# A nanobody against a Myxococcota DUF3106 protein

The starting design is a nanobody modelled against a largely helical site on a DUF3106 domain-containing protein from Myxococcota. Every structure and effect on binding here comes from computational prediction, not measurement.

Target: MNGLMEATRQRLEHWETRLQRALTRSSPAAQARIQRELMELWDRKHALPELSEEQLRTLHTHLQREPSEWLRTPMASAA

Starting design: QVQLVESGGGVVQPGRSLRLSCAASGSISRFISMGWYRQAPGKQRELVASIYRRGGSTNYADSVKGRFTISRDNSKNTMYLQMNSLKPEDTAVYYCYARYLRLDSPEPLDIDEYWGQGTQVTVSS

Co-folded model of the target and the binder:
Amino acid sequence: MNGLMEATRQRLEHWETRLQRALTRSSPAAQARIQRELMELWDRKHALPELSEEQLRTLHTHLQREPSEWLRTPMASAA
Amino acid sequence: QVQLVESGGGVVQPGRSLRLSCAASGSISRFISMGWYRQAPGKQRELVASIYRRGGSTNYADSVKGRFTISRDNSKNTMYLQMNSLKPEDTAVYYCYARYLRLDSPEPLDIDEYWGQGTQVTVSS
């Protein structure tokens, strides 16, 4: 699975670059959100060598979407 | 449940140094990452520094790069932030955090996050 790991790493680095560019053009509130997304991205990038094949495939699939979508907290509990 | 306790904050003059500590109630070798945020009154919380388990990689906010150094000592279950050349704009409550990646979870993005209660750093004449 070296190919899947490297493809996943490249995708994470792609989003990292886009988020870092967005950070310089964002309001203070948006900057806080973008920093949070970057932290989530960095954690997963550093975890890649420890992921199972199943976990790696799932992460790779999620990275086809915007990071805010796959990092989104589950919808708040309805009363 | 993991408890994180910050210490080392205080009031210092500009140009001085402080060393913050973040002691964990368990082994810190299991955290994928640890780090520091800070929040000044009326400001958004800002990521200051991060340290990662593998390779000892670090990340710093531009505003502290070259002045602050993050490190950890696994044998003492403690992370440190050495803050040199302190400026009034460094005044804030500093929070440590730690993140645990749940490798045994069916959800590969499942991360537990822990926060300390914060320690005040005040830089003023």
């Amino acid at each position: 699975m070296n190919g899947l790991m490297e493809a996943t790493r490249q995708r994470l680095e792609h989003w990292e670059t886009r988020l870092q560019r967005a950070l310089t053009r964002s309001s203070p509130a948006a900057q806080a959100r973008i920093q949070r997304e970057l932290m989530e991205l960095w954690d997963r990038k550093h975890a890649l060598p420890e992921l199972s094949e199943e976990q790696l495939r799932t992460l790779h699939t999620h990275l086809q979407r915007e990071p805010s979508e796959w990092l989104r907290t589950p919808m708040a509990s309805a009363a | 449940q993991v408890q994180l306790v910050e210490s080392g904050g205080g009031v210092v003059q500009p140009g001085r140094s402080l060393r913050l500590s973040c002691a964990a109630s368990g082994s810190i070798s299991r955290f994928i990452s640890m780090g520091w945020y800070r929040q000044a009154p009326g400001k958004q919380r800002e990521l200051v520094a991060s340290i990662y388990r593998r390779g000892g990689s670090t990340n710093y906010a531009d505003s502290v790069k070259g002045r602050f150094t993050i490190s950890r000592d696994n044998s003492k279950n403690t992370m440190y932030l050495q803050m040199n050349s302190l400026k009034p704009e460094d005044t804030a409550v500093y929070y440590c955090y730690a993140r645990y990646l749940r490798l045994d979870s069916p959800e590969p993005l499942d991360i537990d996050e822990y926060w300390g209660q914060g320690t005040q750093v005040t830089v003023s004449s």

Numbering is sequential along each chain, without an antibody scheme. The binder's CDR1 sits by target D43 and A47, and CDR2 meets W42, H46 and E50. CDR3 reaches from target R36 and M39, past R44, to L59, H62 and W70. Each design is made from, and compared with, the best so far, called the template.

## Around target M39, W42 and D43

If a design with S33Q, Y52Q and P108D were built, would it beat the template? Probably not; it is predicted to fall far short. In the template, binder S33 hydrogen-bonds to target D43, Y52 lies against target W42 and H46, and P108 touches target T58. The new design has no reliable pose, so the loss cannot be traced to any one of them.

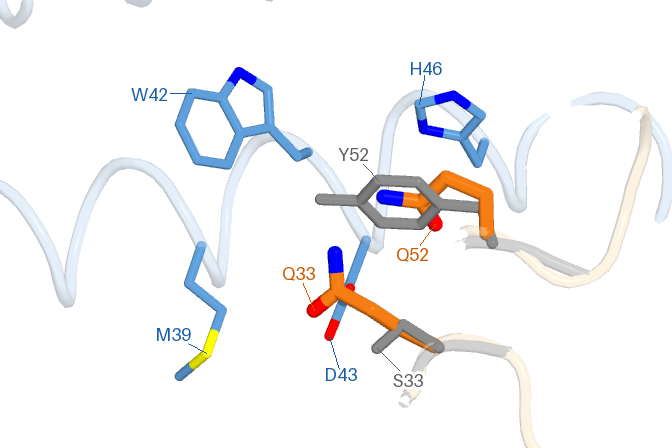
Y52Q and S33Q overlaid on the template's pose near target M39, W42, D43 and H46, with old side chains gray, new ones orange and target residues blue. In every panel, a dashed line is a polar contact in that particular model; a bond that most other predictions lack is treated as absent in the text.

Do Y97F and I111L make the binder less effective? Yes, predicted binding is weaker. In CDR3, F97 rests on target M39 as the tyrosine does, while L111 keeps the isoleucine's contact with target R44 and adds D43. These contacts do not explain the decline.

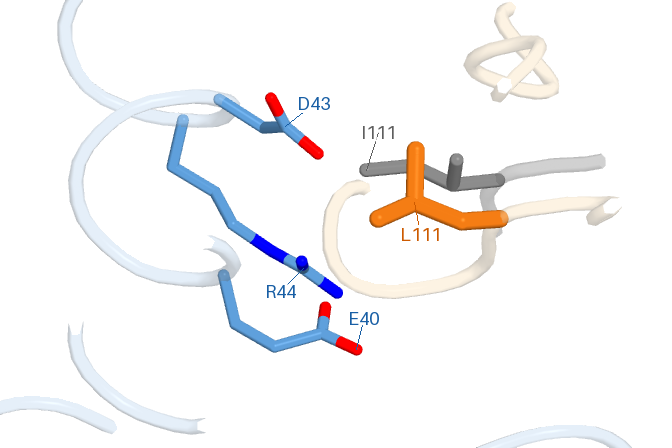
I111L beside target E40, D43 and R44.

## The charged contacts

Do R53I, Y97F and E113Q together improve or worsen binding? They worsen it greatly in the prediction. The template has salt bridges from binder R53 to target E50 and from binder E113 to target R36, and Y97 touches target M39. Removing both charges may be costly, but the model cannot place this design with confidence.

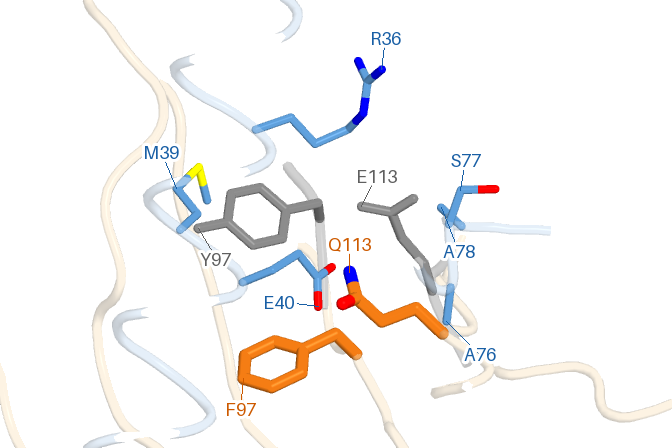
E113Q and Y97F with target R36, M39, E40, A76, S77 and A78.

Would R99S with L103F raise affinity? No, predicted affinity drops sharply. Binder R99 forms salt bridges with target E40 and D43 and rests on M39, while L103 touches target E50 and makes a backbone hydrogen bond to Q55. Serine is too short and uncharged to replace those bridges, a possible cause, though no dependable pose emerges and L103F may also matter.

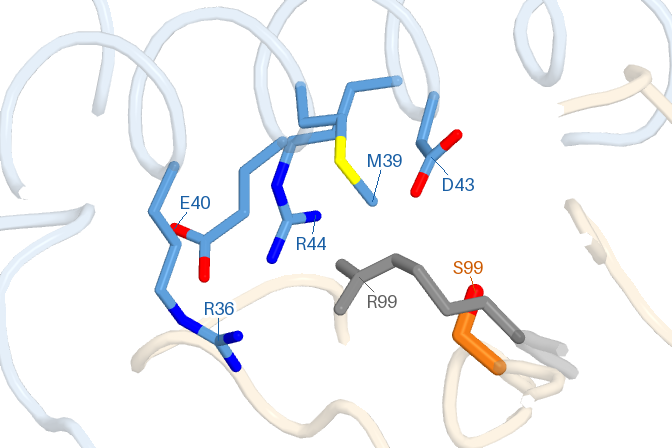
R99S among target R36, M39, E40, D43 and R44.

## The CDR3 loop and the edge of CDR2

How does L109P fare against the template? It is predicted to fare worse. Binder L109 makes a backbone hydrogen bond to target R44 and nestles against R44, L59, H62 and W70. Proline loses all of this and touches only target L51, while binder L101 picks up target A47. The small, rigid ring probably reshapes the loop and covers less surface.

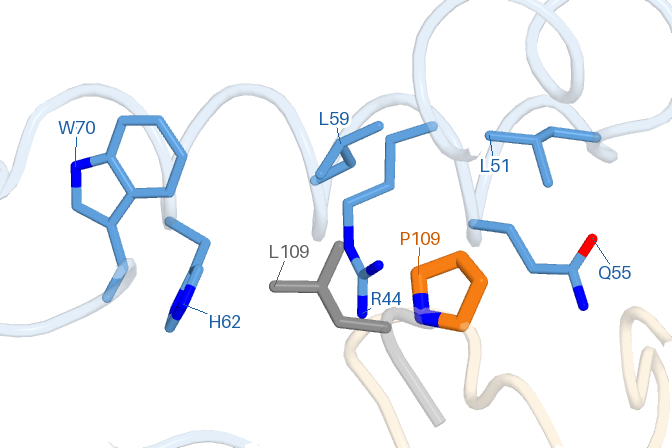
L109P with target R44, L51, Q55, L59, H62 and W70.

Is a design with N59R and D112E worth pursuing? Yes, it is predicted to bind better and becomes the template. In CDR2, R59 keeps the asparagine's contact with target W42, and its long, positive side chain adds a salt bridge to target E16. Binder position 112 has no lasting contact before or after. The bridge is the likelier explanation, although this pair cannot separate the two effects.

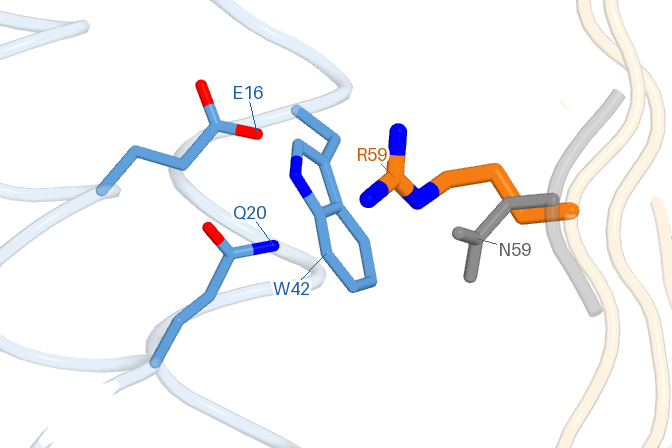
N59R near target E16, Q20 and W42.

Would a design carrying L103R, D104Q and E113Y outdo this new template? Probably not; it is expected to bind far worse. In the template, binder L103 only grazes target E50 and Q55, E113 brushes target M39, and D104 has no stable contact. Such light contacts do not explain so large a loss, and the new pose is too uncertain to help.

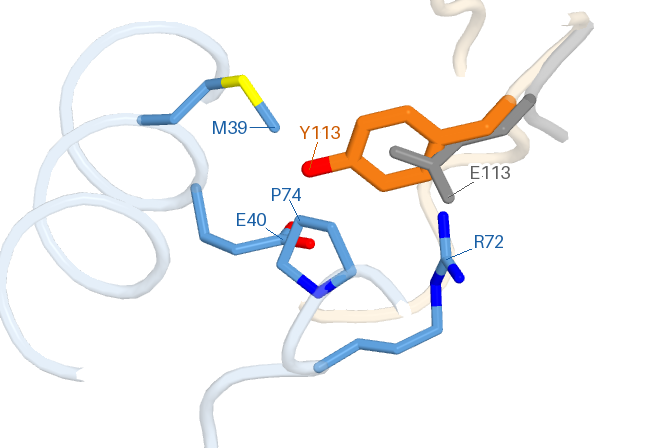
E113Y overlaid on the template's pose near target M39, E40, R72 and P74.

## Facing target E40 and D43

Do R54T, R99Y and R102V leave the binder less effective? Yes, much less so in the model. In the template, binder R54 leans on target P49, R99 bridges to target E40 and D43, and R102 makes no persistent contact. Tyrosine cannot supply the charge at 99, but three arginines go at once and no convincing pose is found, so the cause stays open.

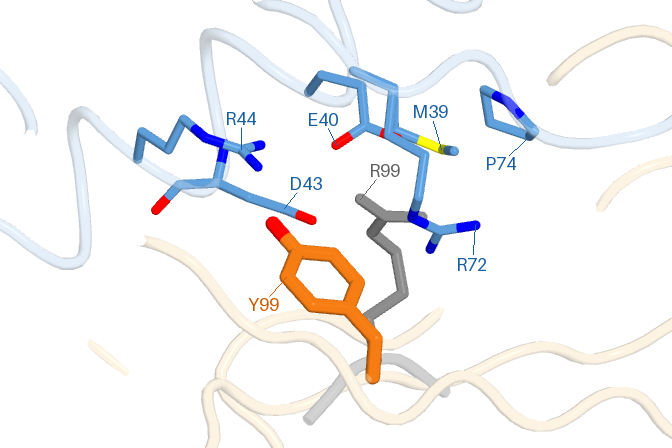
R99Y overlaid on the template's pose among target M39, E40, D43, R44, R72 and P74.

Do R59N and R99K help or hurt binding? They are predicted to hurt it badly. Binder N59 still touches target W42 but has no bridge to E16. K99 keeps the bridges to target E40 and D43 while losing M39. Binder L47 also loses a backbone hydrogen bond to target Q35, and L101 gains target L51. Keeping the charge at 99 does not protect this design, though either substitution could drive the loss.

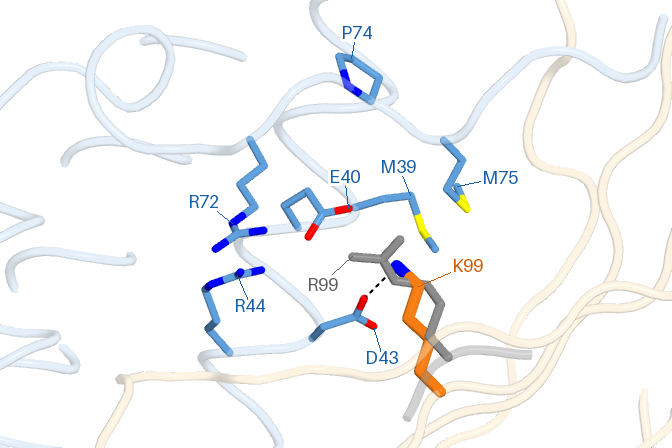
R99K with target M39, E40, D43, R44, R72, P74 and M75.

## Near target T58 and H62

Does E107F increase affinity? Yes, predicted affinity rises, and this design becomes the template. Binder E107 hardly reaches target T58, whereas phenylalanine settles against target H62 and R72. Its flat ring probably suits these side chains, both of which can stack with aromatics. Nearby, binder P108 gains a backbone hydrogen bond to target R44, I111 meets target P74, and E113 bonds backbone to backbone with target M75, although L109 leaves target L59.

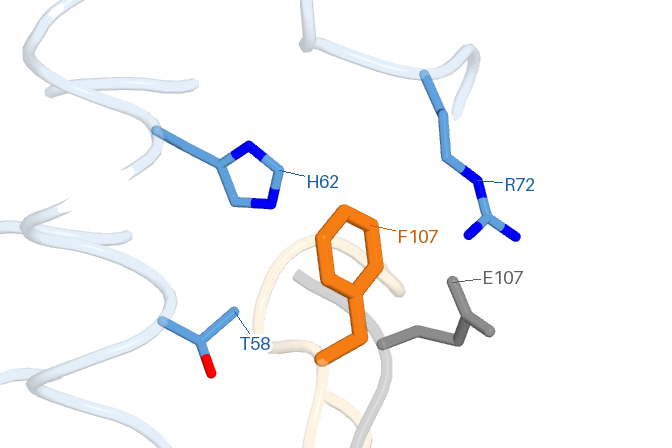
E107F beside target T58, H62 and R72.

## CDR2 and its neighbours

How does a design with R59M and P106Q compare? Its predicted binding is far worse. Binder M59 preserves the contact with target W42 but cannot form arginine's salt bridge to E16. Q106 gives up the proline's faint touch on target T58. Binder F107 also loses target R72, and P108 its hydrogen bond to target R44, so both CDR2 and CDR3 may contribute.

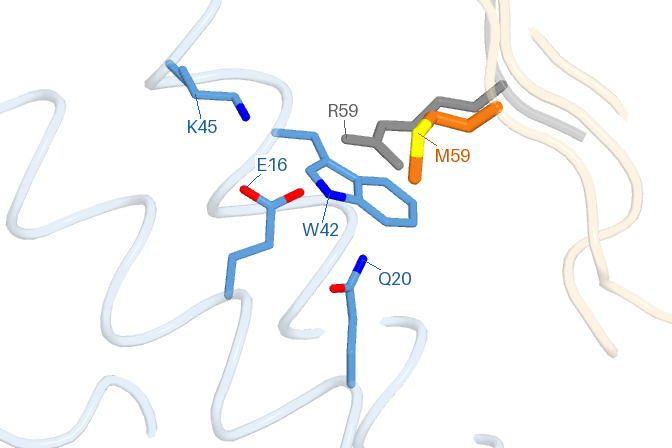
R59M near target E16, Q20, W42 and K45.

Is R53K worth pursuing for binding? Not by itself; predicted binding is about the same, and the template stays. Lysine keeps the binder's salt bridge to target E50, and binder E112 gains a contact with target M75. Either positive side chain seems to serve here.

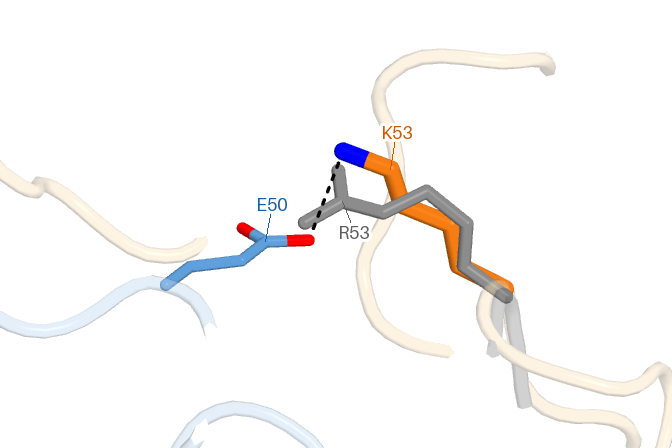
R53K facing target E50.

Would Y52T, if built, beat the template? Probably not; it is predicted to trail by a wide margin. Binder Y52 lies against target W42, D43 and H46, and threonine keeps only W42 and H46. Binder L109 regains target L59, but R59 loses its bridge to target E16, R54 leaves target P49, and L47 leaves target Q35. The broad tyrosine ring probably helps seat this whole side of the binder.

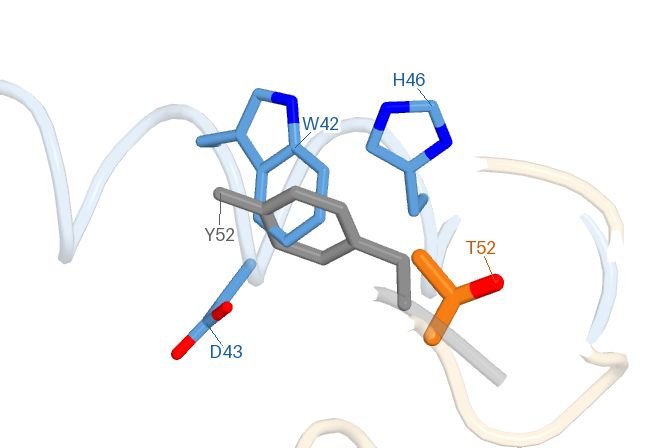
Y52T against target W42, D43 and H46.

Do R59P and I111R weaken the binder? Yes, its computed binding falls steeply. Binder P59 touches target W42 without bridging to E16. R111 trades the isoleucine's contact with target P74 and backbone bond to M75 for a salt bridge to E40. Other contacts shift: binder T58 gains target W42, for example, while Y37 loses target M39 and F107 loses target R72. The new bridge apparently cannot offset the combined disruption.

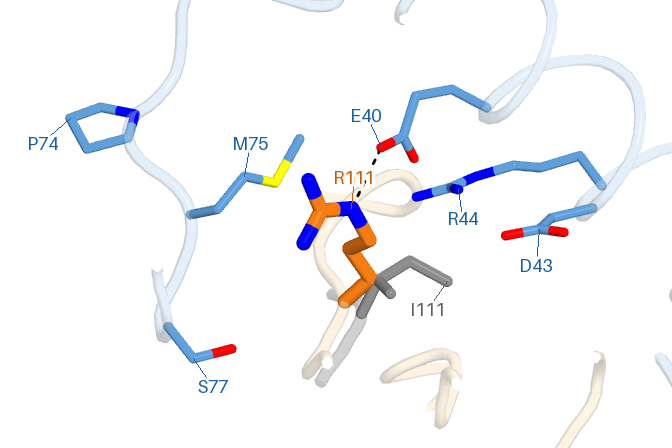
I111R with target E40, D43, R44, P74, M75 and S77.

Does R59N alone improve or worsen binding? It worsens predicted binding. Asparagine retains target W42 but loses the bridge to E16, while binder F107 slips off target H62 and E113 gains target P74. This single substitution supports a role for arginine at 59, whose bridge seems to outweigh its closeness to the positive target K45.

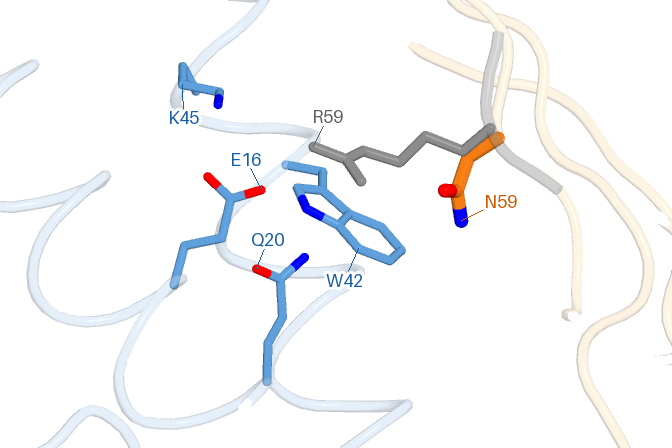
R59N near target E16, Q20, W42 and K45.

## Around target R44 and L51

Do R30K, R53K and L109F together raise affinity? Yes, predicted affinity improves, and all three are kept. Binder position 30 has no consistent contact either way, and K53 preserves the bridge to target E50. F109 keeps the leucine's backbone hydrogen bond to target R44 and adds packing against L51 and Q55. Binder L101 gains target R44, and L103 gains target E50 and L51. Against that, R99 packs less on target D43, F107 leaves target R72, and E113 loses its bond to target M75. The larger ring at 109 is a plausible source of the gain, but it is not tested alone.

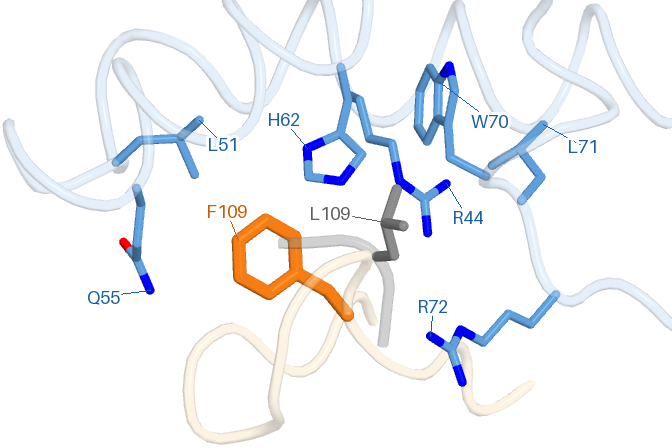
L109F with target R44, L51, Q55, H62, W70, L71 and R72.

## The whole interface

The best design carries R30K, R53K, N59R, E107F, L109F and D112E. It has a confidently modelled interface and is predicted to bind far better than the starting design.

Final design: QVQLVESGGGVVQPGRSLRLSCAASGSISKFISMGWYRQAPGKQRELVASIYKRGGSTRYADSVKGRFTISRDNSKNTMYLQMNSLKPEDTAVYYCYARYLRLDSPFPFDIEEYWGQGTQVTVSS

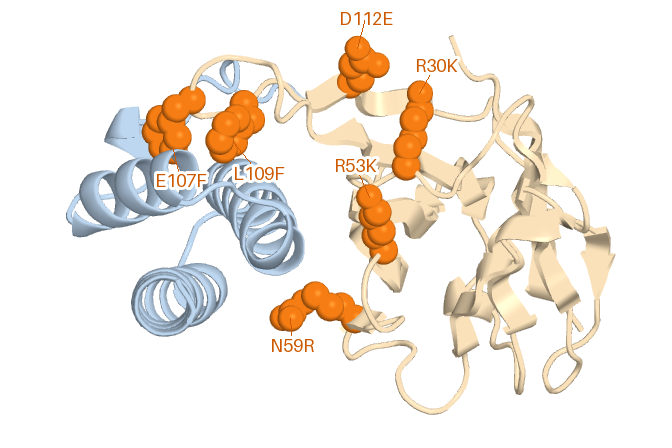
The final complex, with the target pale blue, the binder pale orange and side chains that differ from the start as orange spheres.

The predictions favor positive binder side chains opposite the target's acidic residues: arginine at 59 for E16, arginine or lysine at 53 for E50, and arginine at 99 for E40 and D43. The case for R99 is less direct, since it is only ever replaced alongside other residues.

They also favor aromatic rings. Binder Y52 covers target W42 and H46, F107 ends up against target T58, L59, H62 and W70, and F109 meets target L51 and Q55. Backbone hydrogen bonds from binder 108 and 109 hold target R44. Around this core, binder Y37, L47 and Y97 surround target M39, S33 bonds to target D43, and E113 pairs with target R36.

The clearest things to avoid, according to the predictions, are shrinking Y52 to threonine, removing the charge at 59 and putting proline at 109. Designs that replace R99, E113 or I111 also do worse, though those substitutions share the blame with others.